# Fitting a nanobody to a HicB-like antitoxin

How does a binder grip a surface that mixes acidic and amide side chains with small hydrophobic patches and exposed backbone? Polar groups need new partners when they lose their water, while glycines and alanines offer little to hold unless the fit is close. This is the problem posed by a helix and a neighbouring strand on the target, a HicB-like antitoxin domain-containing protein from Chloroflexota.

Target sequence: MPNKKPSIEFKIDIIVKPDEGGFHAYCPALKGLHVGGDTKEEALQNARDAATAYLESLIKHGDPIPLRVVRRESKSVSSNISRYTEELKVACII

Starting nanobody: EVQLLESGGGEVQPGGSLRLSCAASGSTFSVLSMSWYRQAPGKQREWVSTISLLGTIRYAESVKGRFTISRDNAKNTLYLQMSSLRAEDTAVYYCARYELAFGPPFGSKKYWGQGTLVTVKP

Modelled complex:
Amino acid sequence: MPNKKPSIEFKIDIIVKPDEGGFHAYCPALKGLHVGGDTKEEALQNARDAATAYLESLIKHGDPIPLRVVRRESKSVSSNISRYTEELKVACII
Amino acid sequence: EVQLLESGGGEVQPGGSLRLSCAASGSTFSVLSMSWYRQAPGKQREWVSTISLLGTIRYAESVKGRFTISRDNAKNTLYLQMSSLRAEDTAVYYCARYELAFGPPFGSKKYWGQGTLVTVKP
């Protein structure tokens, strides 16, 4: 019997910018979610993982999920600030 | 406060193997990426490998194919299986990790261990 997990996909923006000695990432739609990384890639991955866990907790407890506006990646942003639109696959098993 | 403690270092012959562990005490559940770094005498600390919470793995080119990083999230423990060891692998190995804080101030903090010495002797 095949094993299948239900999931929901979210689109969320992640902002990555330099921080002293590394990088800082946050999600504007998810208040209070701020993570670090030694590289842009690490900070982005940590933000993906933290956002996934945050959304899973909201779903599990029946809390409201913040509305967000999907934005295109800007081609003219500051060289030190990167915006990523990420699609997160979030488990929805109670 | 989180405290990281590495273990498993020692002396080994070239071509040998060692398994490093990094255990944590006082940790919350919100562990994100975990990493190994190393520092040889007289050199800068260098990144060795990183594993994310969901299992995405990266290695420094100098260790690909010889080292395997893994984590046990239930035990909050990080591992590094080292094989085909060479003299240039001699270093103090440090574990590090990012943890997510959910209370004020919100954010992540990076924690470092004290290090464990690996010596590869000819």
């Amino acid at each position: 019997m095949p094993n299948k997990k239900p999931s929901i996909e979210f689109k969320i923006d992640i902002i990555v910018k330099p921080d002293e000695g590394g990088f800082h990432a946050y999600c504007p739609a998810l208040k209070g979610l701020h993570v670090g990384g030694d590289t842009k890639e690490e900070a982005l991955q940590n933000a993906r993982d933290a956002a996934t866990a945050y959304l899973e907790s909201l779903i599990k407890h029946g809390d409201p999920i913040p509305l967000r506006v999907v934005r295109r990646e800007s081609k003219s942003v500051s060289s030190n600030i990167s915006r990523y639109t990420e699609e997160l696959k979030v488990a929805c098993i109670i | 406060e989180v405290q990281l403690l590495e273990s498993g270092g020692g002396e080994v012959q070239p071509g040998g193997s060692l398994r490093l562990s990094c255990a944590a005490s006082g940790s919350t559940f919100s562990v994100l990426s975990m990493s190994w770094y190393r520092q040889a005498p007289g050199k800068q600390r260098e990144w060795v490998s990183t594993i994310s919470l969901l299992g995405t793995i990266r290695y420094a080119e100098s260790v690909k194919g010889r080292f395997t990083i893994s984590r046990d999230n239930a035990k909050n423990t990080l591992y590094l299986q080292m094989s085909s060891l060479r003299a240039e692998d001699t270093a103090v190995y440090y574990c590090a990790r990012y943890e997510l804080a959910f209370g004020p101030p919100f954010g992540s903090k990076k924690y470092w261990g004290q290090g464990t010495l690996v010596t590869v002797k000819p």

All structures here are predicted, and every outcome is computed from those models rather than measured. Residues are numbered sequentially along each chain, not by an antibody convention. Mutations are always in the binder, and each design is compared with the parent, the best design up to that point.

## 1. S33K

What happens when lysine replaces serine 33 in CDR1?

Result: The design is far less likely to bind, by the model, and the parent stays. Binder S33 rests against target E42 and hydrogen bonds to both E42 and N46 on the helix. Lysine might seem a natural partner for glutamate, but the variant cannot be placed reliably on the target. A long side chain probably does not fit where the small hydroxyl sits.

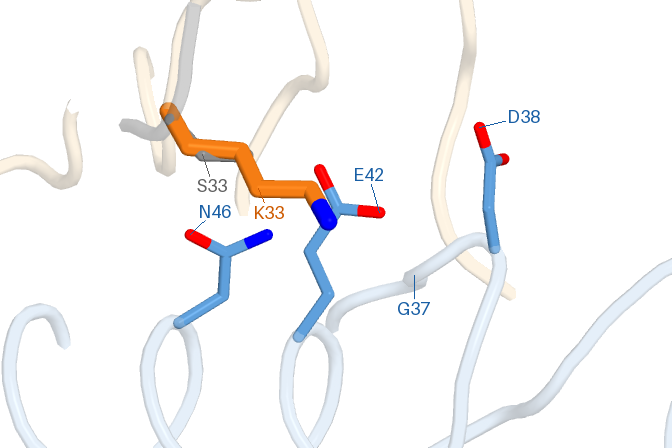
S33K is laid onto the parent's pose, with the old side chain gray, the new one orange and target G37, D38, E42 and N46 blue. Dashes in these pictures mark polar contacts in a single prediction; the description keeps to bonds found in a majority of the models.

## 2. S33H

How does histidine fare at the same position?

Result: S33H is predicted to impair binding severely and is dropped. Histidine can donate and accept hydrogen bonds, yet no dependable binding geometry emerges. Its ring may be too bulky to reproduce serine's close approach to target E42 and N46.

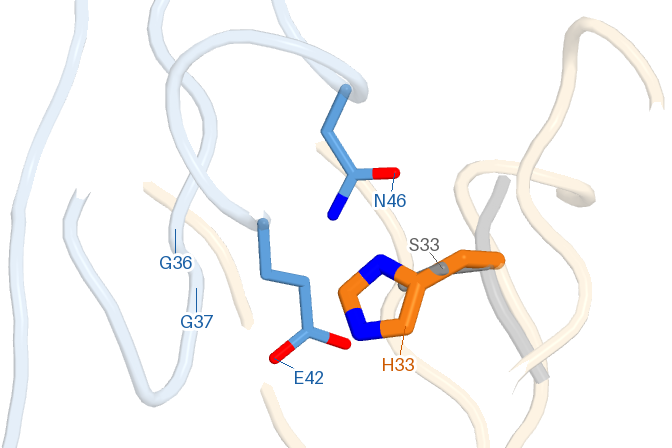
S33H is overlaid on the parent's pose beside target G36, G37, E42 and N46.

## 3. L54S

What follows from exchanging leucine 54 in CDR2 for serine?

Result: The modelled interaction gets much stronger, and L54S is carried forward. Leucine merely lies against target D49, putting hydrocarbon beside a charged group. Serine hydrogen bonds to target Q45 and D49, and its backbone bonds to D49 too. The likely gain is that this polar stretch of helix now has polar partners.

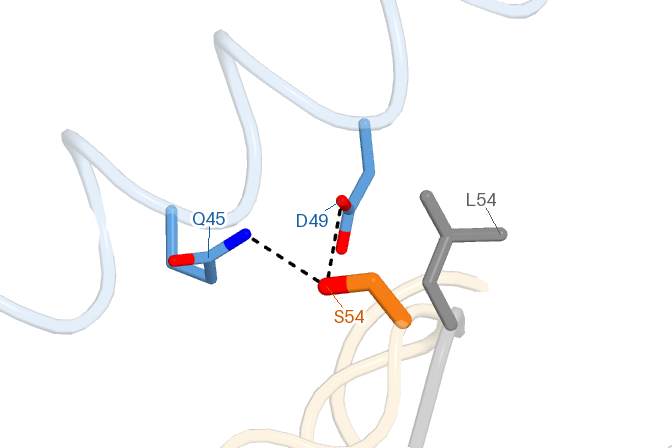
L54S is shown with target Q45 and D49.

## 4. P105I

Does it matter if proline 105 in CDR3 becomes isoleucine?

Result: Predicted binding is essentially unchanged, so the parent is kept. Proline has no consistent contact with the target, and isoleucine only grazes target H34. Meanwhile, binder L100 loses its packing against target A50. The new hydrophobic side chain seems to find little to bury itself against.

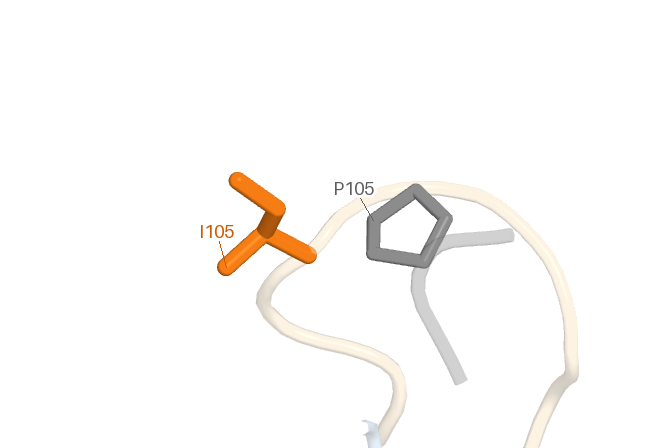
P105I is shown with no target residue near enough to be drawn.

## 5. S52R and S54Y

What is the effect of placing arginine at 52 and tyrosine at 54 in CDR2?

Result: The pair underperforms in silico and is set aside. Binder R52 lies against target Q45, as the serine did. The tyrosine gives up serine's hydrogen bonds to target Q45 and D49, instead lying along D49, T52 and A53 and bonding to E56.

CDR3 gains contacts with target Y26, K31 and H34, but in CDR1, S33 loses target E42 and L32 loses target N46. The new contacts apparently fail to repay those lost on the helix, though neither mutation can be blamed alone.

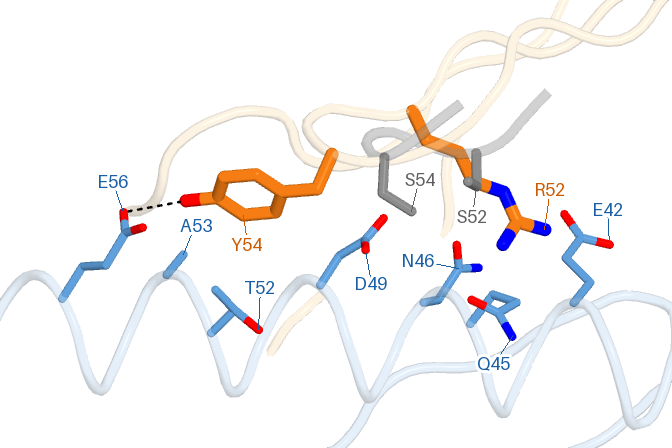
S52R and S54Y appear with target E42, Q45, N46, D49, T52, A53 and E56.

## 6. L53H

How does the design respond to histidine in place of leucine 53 in CDR2?

Result: The modelled interaction gets weaker, and leucine stays. Both side chains lie against target D49, but the backbone hydrogen bonds from binder positions 53 and 54 to D49 disappear with histidine. Binder L32 and S33 also lose packing against target A50 and E42, respectively, while new contacts form with target K31, H34 and A53. This suggests that histidine shifts the loops away from a favorable seat on the helix.

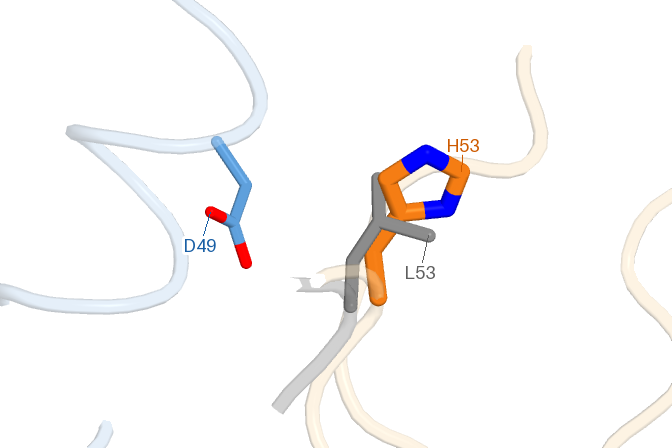
L53H is shown next to target D49.

## 7. S33N and Y98R

What do asparagine at 33 in CDR1 and arginine at 98 in CDR3 do together?

Result: They are predicted to impair binding greatly, and neither is kept. In the parent, S33 bonds to target E42 and N46, while binder Y98 covers target G36, G37 and E42 and bonds to D38. The variant has no trustworthy docked arrangement, so its contacts are unknown. Disturbing two residues that meet at target E42 may outweigh any attraction between arginine and the acidic surface.

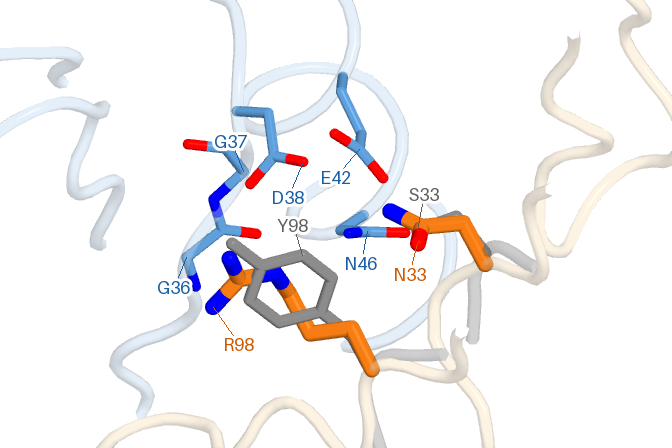
S33N and Y98R are laid onto the parent's pose near target G36, G37, D38, E42 and N46.

## 8. R58S and L100I

What comes of serine at 58 in CDR2 combined with isoleucine at 100 in CDR3?

Result: The design performs about as well as the parent in silico and is not adopted. Binder R58 only brushes target T39, and serine makes no lasting contact. At binder position 100, isoleucine keeps leucine's packing against target A50 but loses target L33. Neither lost contact appears to carry much weight.

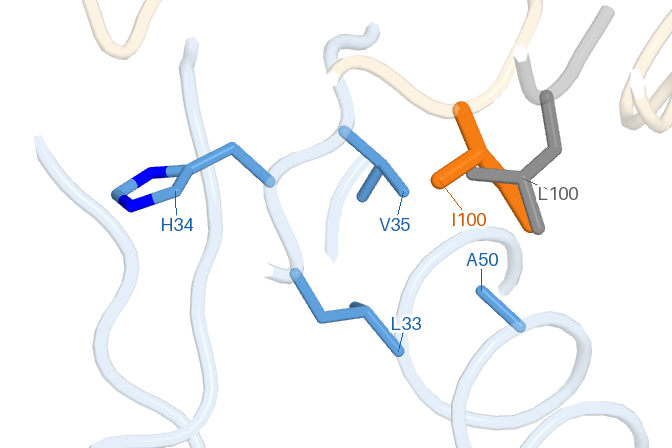
L100I is shown with target L33, H34, V35 and A50.

## 9. S30I and G107T

How do isoleucine at 30 in CDR1 and threonine at 107 in CDR3 affect the design?

Result: They are predicted to improve binding, and both join L54S in the new parent. Binder S30 has no stable contact, whereas isoleucine settles against target A53, a small hydrophobic spot on the helix. Binder G107 skims target G32 and H34, and threonine skims only H34. The added packing is a plausible cause, but threonine could also stiffen CDR3, and the two effects are not separated.

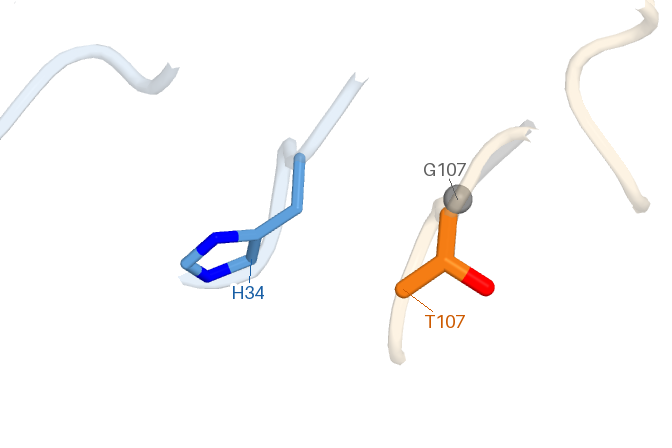
G107T is shown beside target H34.

## 10. S52P

What happens when proline replaces serine 52 in CDR2?

Result: The design is about as likely to bind as the parent, by the model, and serine is retained. In this parent, S52 lies at the edge of contact with target Q45 and D49, while proline sits more firmly against Q45. Binder F29 gains packing with target A53, and binder S54 gains a backbone bond to target Q45. However, binder L53 loses its backbone bond to target D49, and binder L100 loses target L33. The gains and losses seem to cancel.

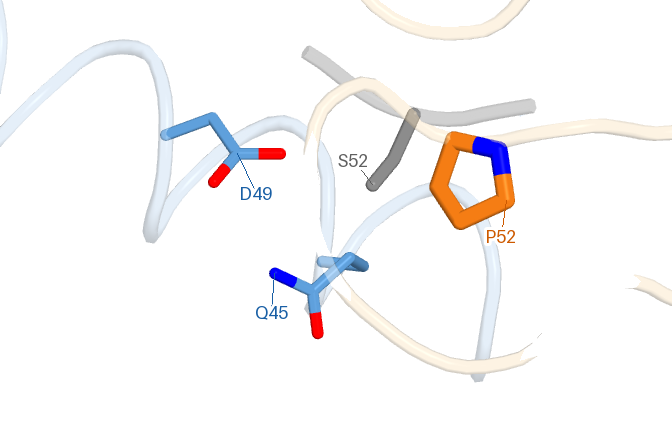
S52P appears with target Q45 and D49.

## 11. Y98F

What does removing the hydroxyl from tyrosine 98 in CDR3 do?

Result: The modelled interaction holds steady, and the parent stays. Phenylalanine loses the hydrogen bond to target D38 but still covers target G36, G37 and E42. Glycines leave the strand backbone open to a flat ring, so this packing probably matters more than the hydroxyl does.

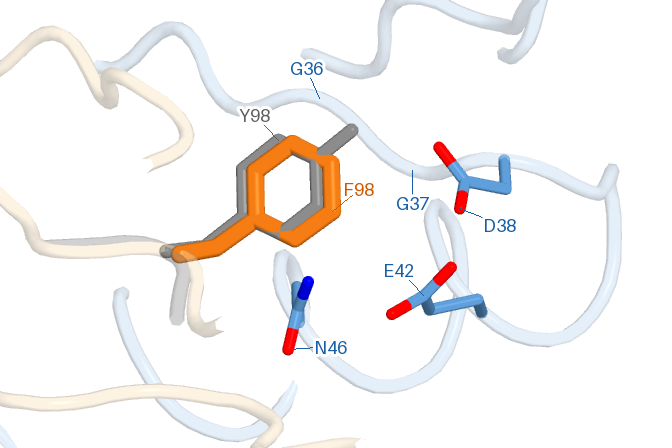
Y98F is shown with target G36, G37, D38, E42 and N46.

## 12. T56E and L100V

How does the design fare with glutamate at 56 in CDR2 and valine at 100 in CDR3?

Result: It roughly ties with the parent in silico, and neither mutation is kept. Binder position 56 only grazes target Q45 with either side chain, which may be why an added negative charge is tolerated against an acidic site. Valine gives up leucine's packing with target L33 and just reaches target V35, again suggesting that binder position 100 is permissive.

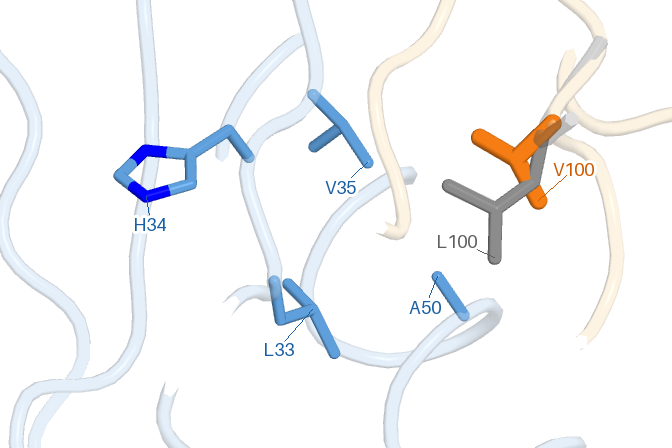
L100V is shown near target L33, H34, V35 and A50.

## 13. S33N and T107G

What if serine 33 in CDR1 becomes asparagine while position 107 in CDR3 returns to glycine?

Result: The design is less likely to bind, by the model, and is discarded. Asparagine keeps a hydrogen bond to target E42 and the backbone bond to target N46. Its side chain, though, only leans on N46 where serine's bonded to it, and the packing with E42 goes. Binder S54 also loses its backbone bond to target D49, and glycine loses threonine's faint contact with target H34. A poorer fit at 33 would agree with the earlier designs, but a looser CDR3 could contribute.

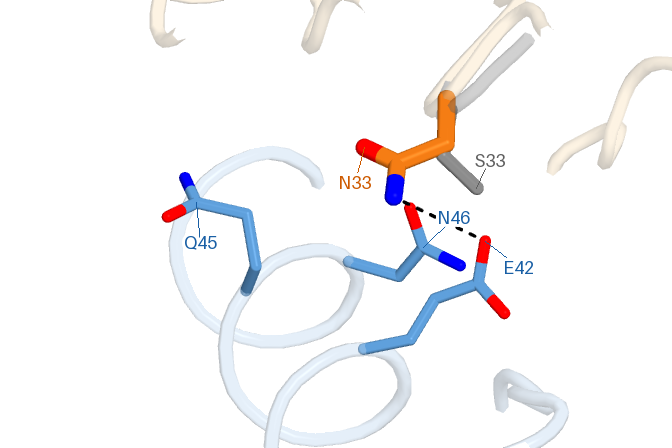
S33N appears with target E42, Q45 and N46.

## 14. R58K and S108R

What is the effect of lysine at 58 in CDR2 together with arginine at 108 in CDR3?

Result: Predicted binding stays about level, so the parent remains. Either residue at binder position 58 scarcely reaches target E41. Binder S108 pairs backbone to backbone with target H34, lies against V35 and bonds to the backbone of G36. Arginine trades these contacts for a salt bridge with target D19 and a bond to the backbone of E20.

The rest of CDR3 shifts too. Binder F106 loses its backbone bonds to target G32 and H34 and its packing with target Y54, while binder F102 picks up target G32 and Y54, and binder Y98 gains packing with target D38. A different set of contacts appears to compensate for the lost strand pairing.

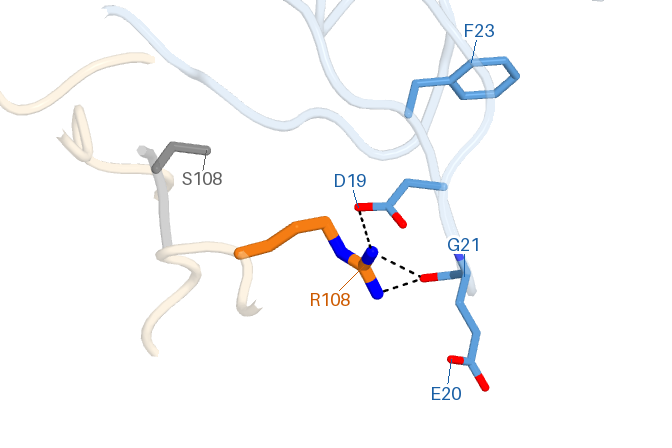
S108R is shown with the parent laid onto the new pose, near target D19, E20, G21 and F23.

## 15. F106I

What changes when isoleucine replaces phenylalanine 106 in CDR3?

Result: The modelled interaction is about as strong as before, and the mutation is not taken up. Isoleucine preserves the backbone bonds to target G32 and H34 and the packing with target L33 and Y54. Binder P105 gains contact with target G32, while binder L100 loses target L33. An aromatic ring seems unnecessary here if another hydrophobic side chain supports the same backbone pairing.

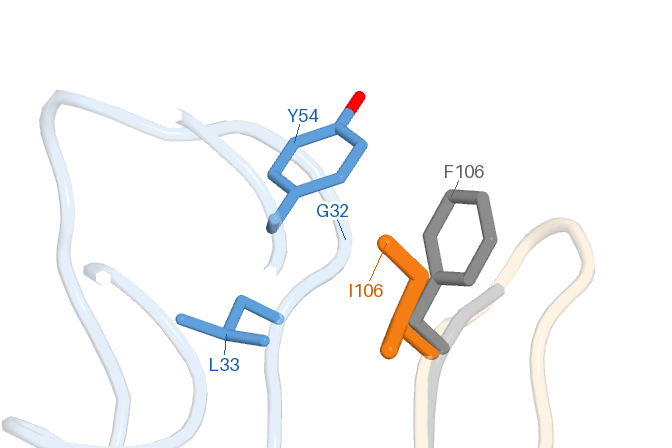
F106I is shown with target G32, L33 and Y54.

## 16. S108I

How does isoleucine fare in place of serine 108 in CDR3?

Result: The design underperforms by a wide margin in silico, and serine stays. Binder S108 sits tight against target H34, V35 and G36, whereas the variant finds no convincing position on the target. Size or loss of the hydroxyl alone is an incomplete explanation, since the design carrying arginine here is tolerated. Isoleucine branches next to the backbone and may crowd the strand, without arginine's ability to reach other polar partners.

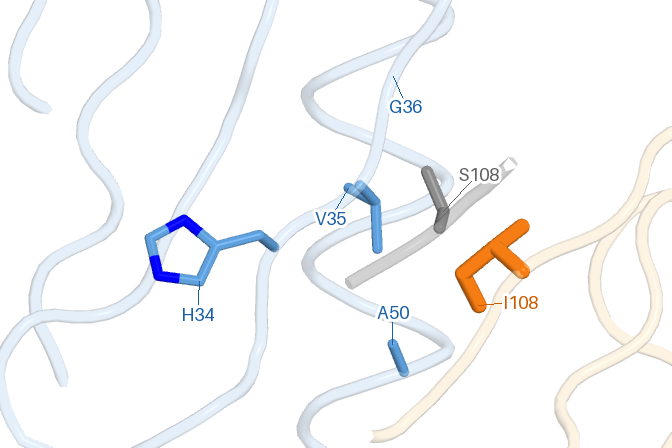
S108I appears with target H34, V35, G36 and A50.

## 17. L100I

What does isoleucine at 100 in CDR3 do on its own?

Result: It leaves predicted binding much the same, and the parent is kept. Leucine rests against target L33, while isoleucine makes only glancing contact with target V35 and A50. Together with designs 8 and 12, this suggests that the exact shape of this aliphatic side chain matters little.

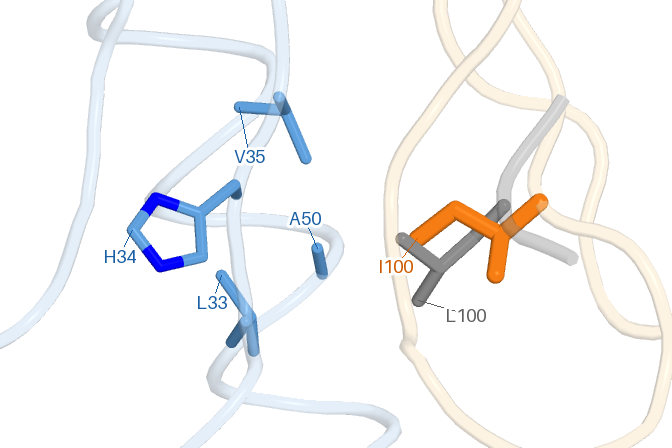
L100I is shown beside target L33, H34, V35 and A50.

## The resulting nanobody

The best design overall is design 9, which carries S30I, L54S and G107T. By the model, it is far more likely to bind than the starting nanobody, although its interface is predicted with only moderate confidence.

Final sequence: EVQLLESGGGEVQPGGSLRLSCAASGSTFIVLSMSWYRQAPGKQREWVSTISLSGTIRYAESVKGRFTISRDNAKNTLYLQMSSLRAEDTAVYYCARYELAFGPPFTSKKYWGQGTLVTVKP

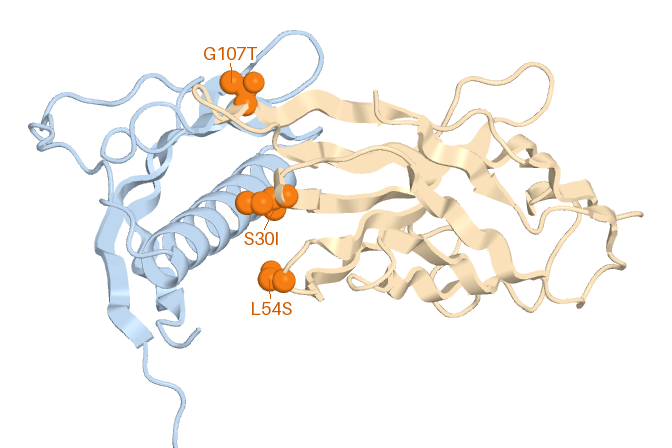
The whole final complex is shown with the target pale blue, the binder pale orange and the side chains that differ from the start as orange spheres.

## What this target wants from a binder

On the target's helix, the predictions favor small hydrogen-bonding side chains: serine at binder position 33 for target E42 and N46, and serine at 54 for target Q45 and D49. Binder L32 and L53 pack alongside them, with the backbones of positions 53 and 54 bonding to target D49. Binder I30, which reaches target A53, is favored in combination with T107.

Along the target's strand, the models favor an aromatic ring at binder position 98 over target G36 and G37, a hydrophobic residue at 106, and serine at 108, with the last two pairing their backbones with the target's. Arginine at 108 is tolerated alongside R58K, through different contacts. Binder Y37 and K110 give target D38 a hydrogen bond and a salt bridge, though neither is tested by mutation. Binder positions 56, 58, 100 and 105 accept the substitutions tried, with no predicted gain.

The predictions argue against larger residues at 33, histidine at 53, leucine at 54 and isoleucine at 108, as well as the pairs S52R with S54Y and S33N with Y98R. Although the site is acidic, no design that adds positive charge is predicted to improve binding. Close fit and well-placed hydrogen bonds appear to count for more.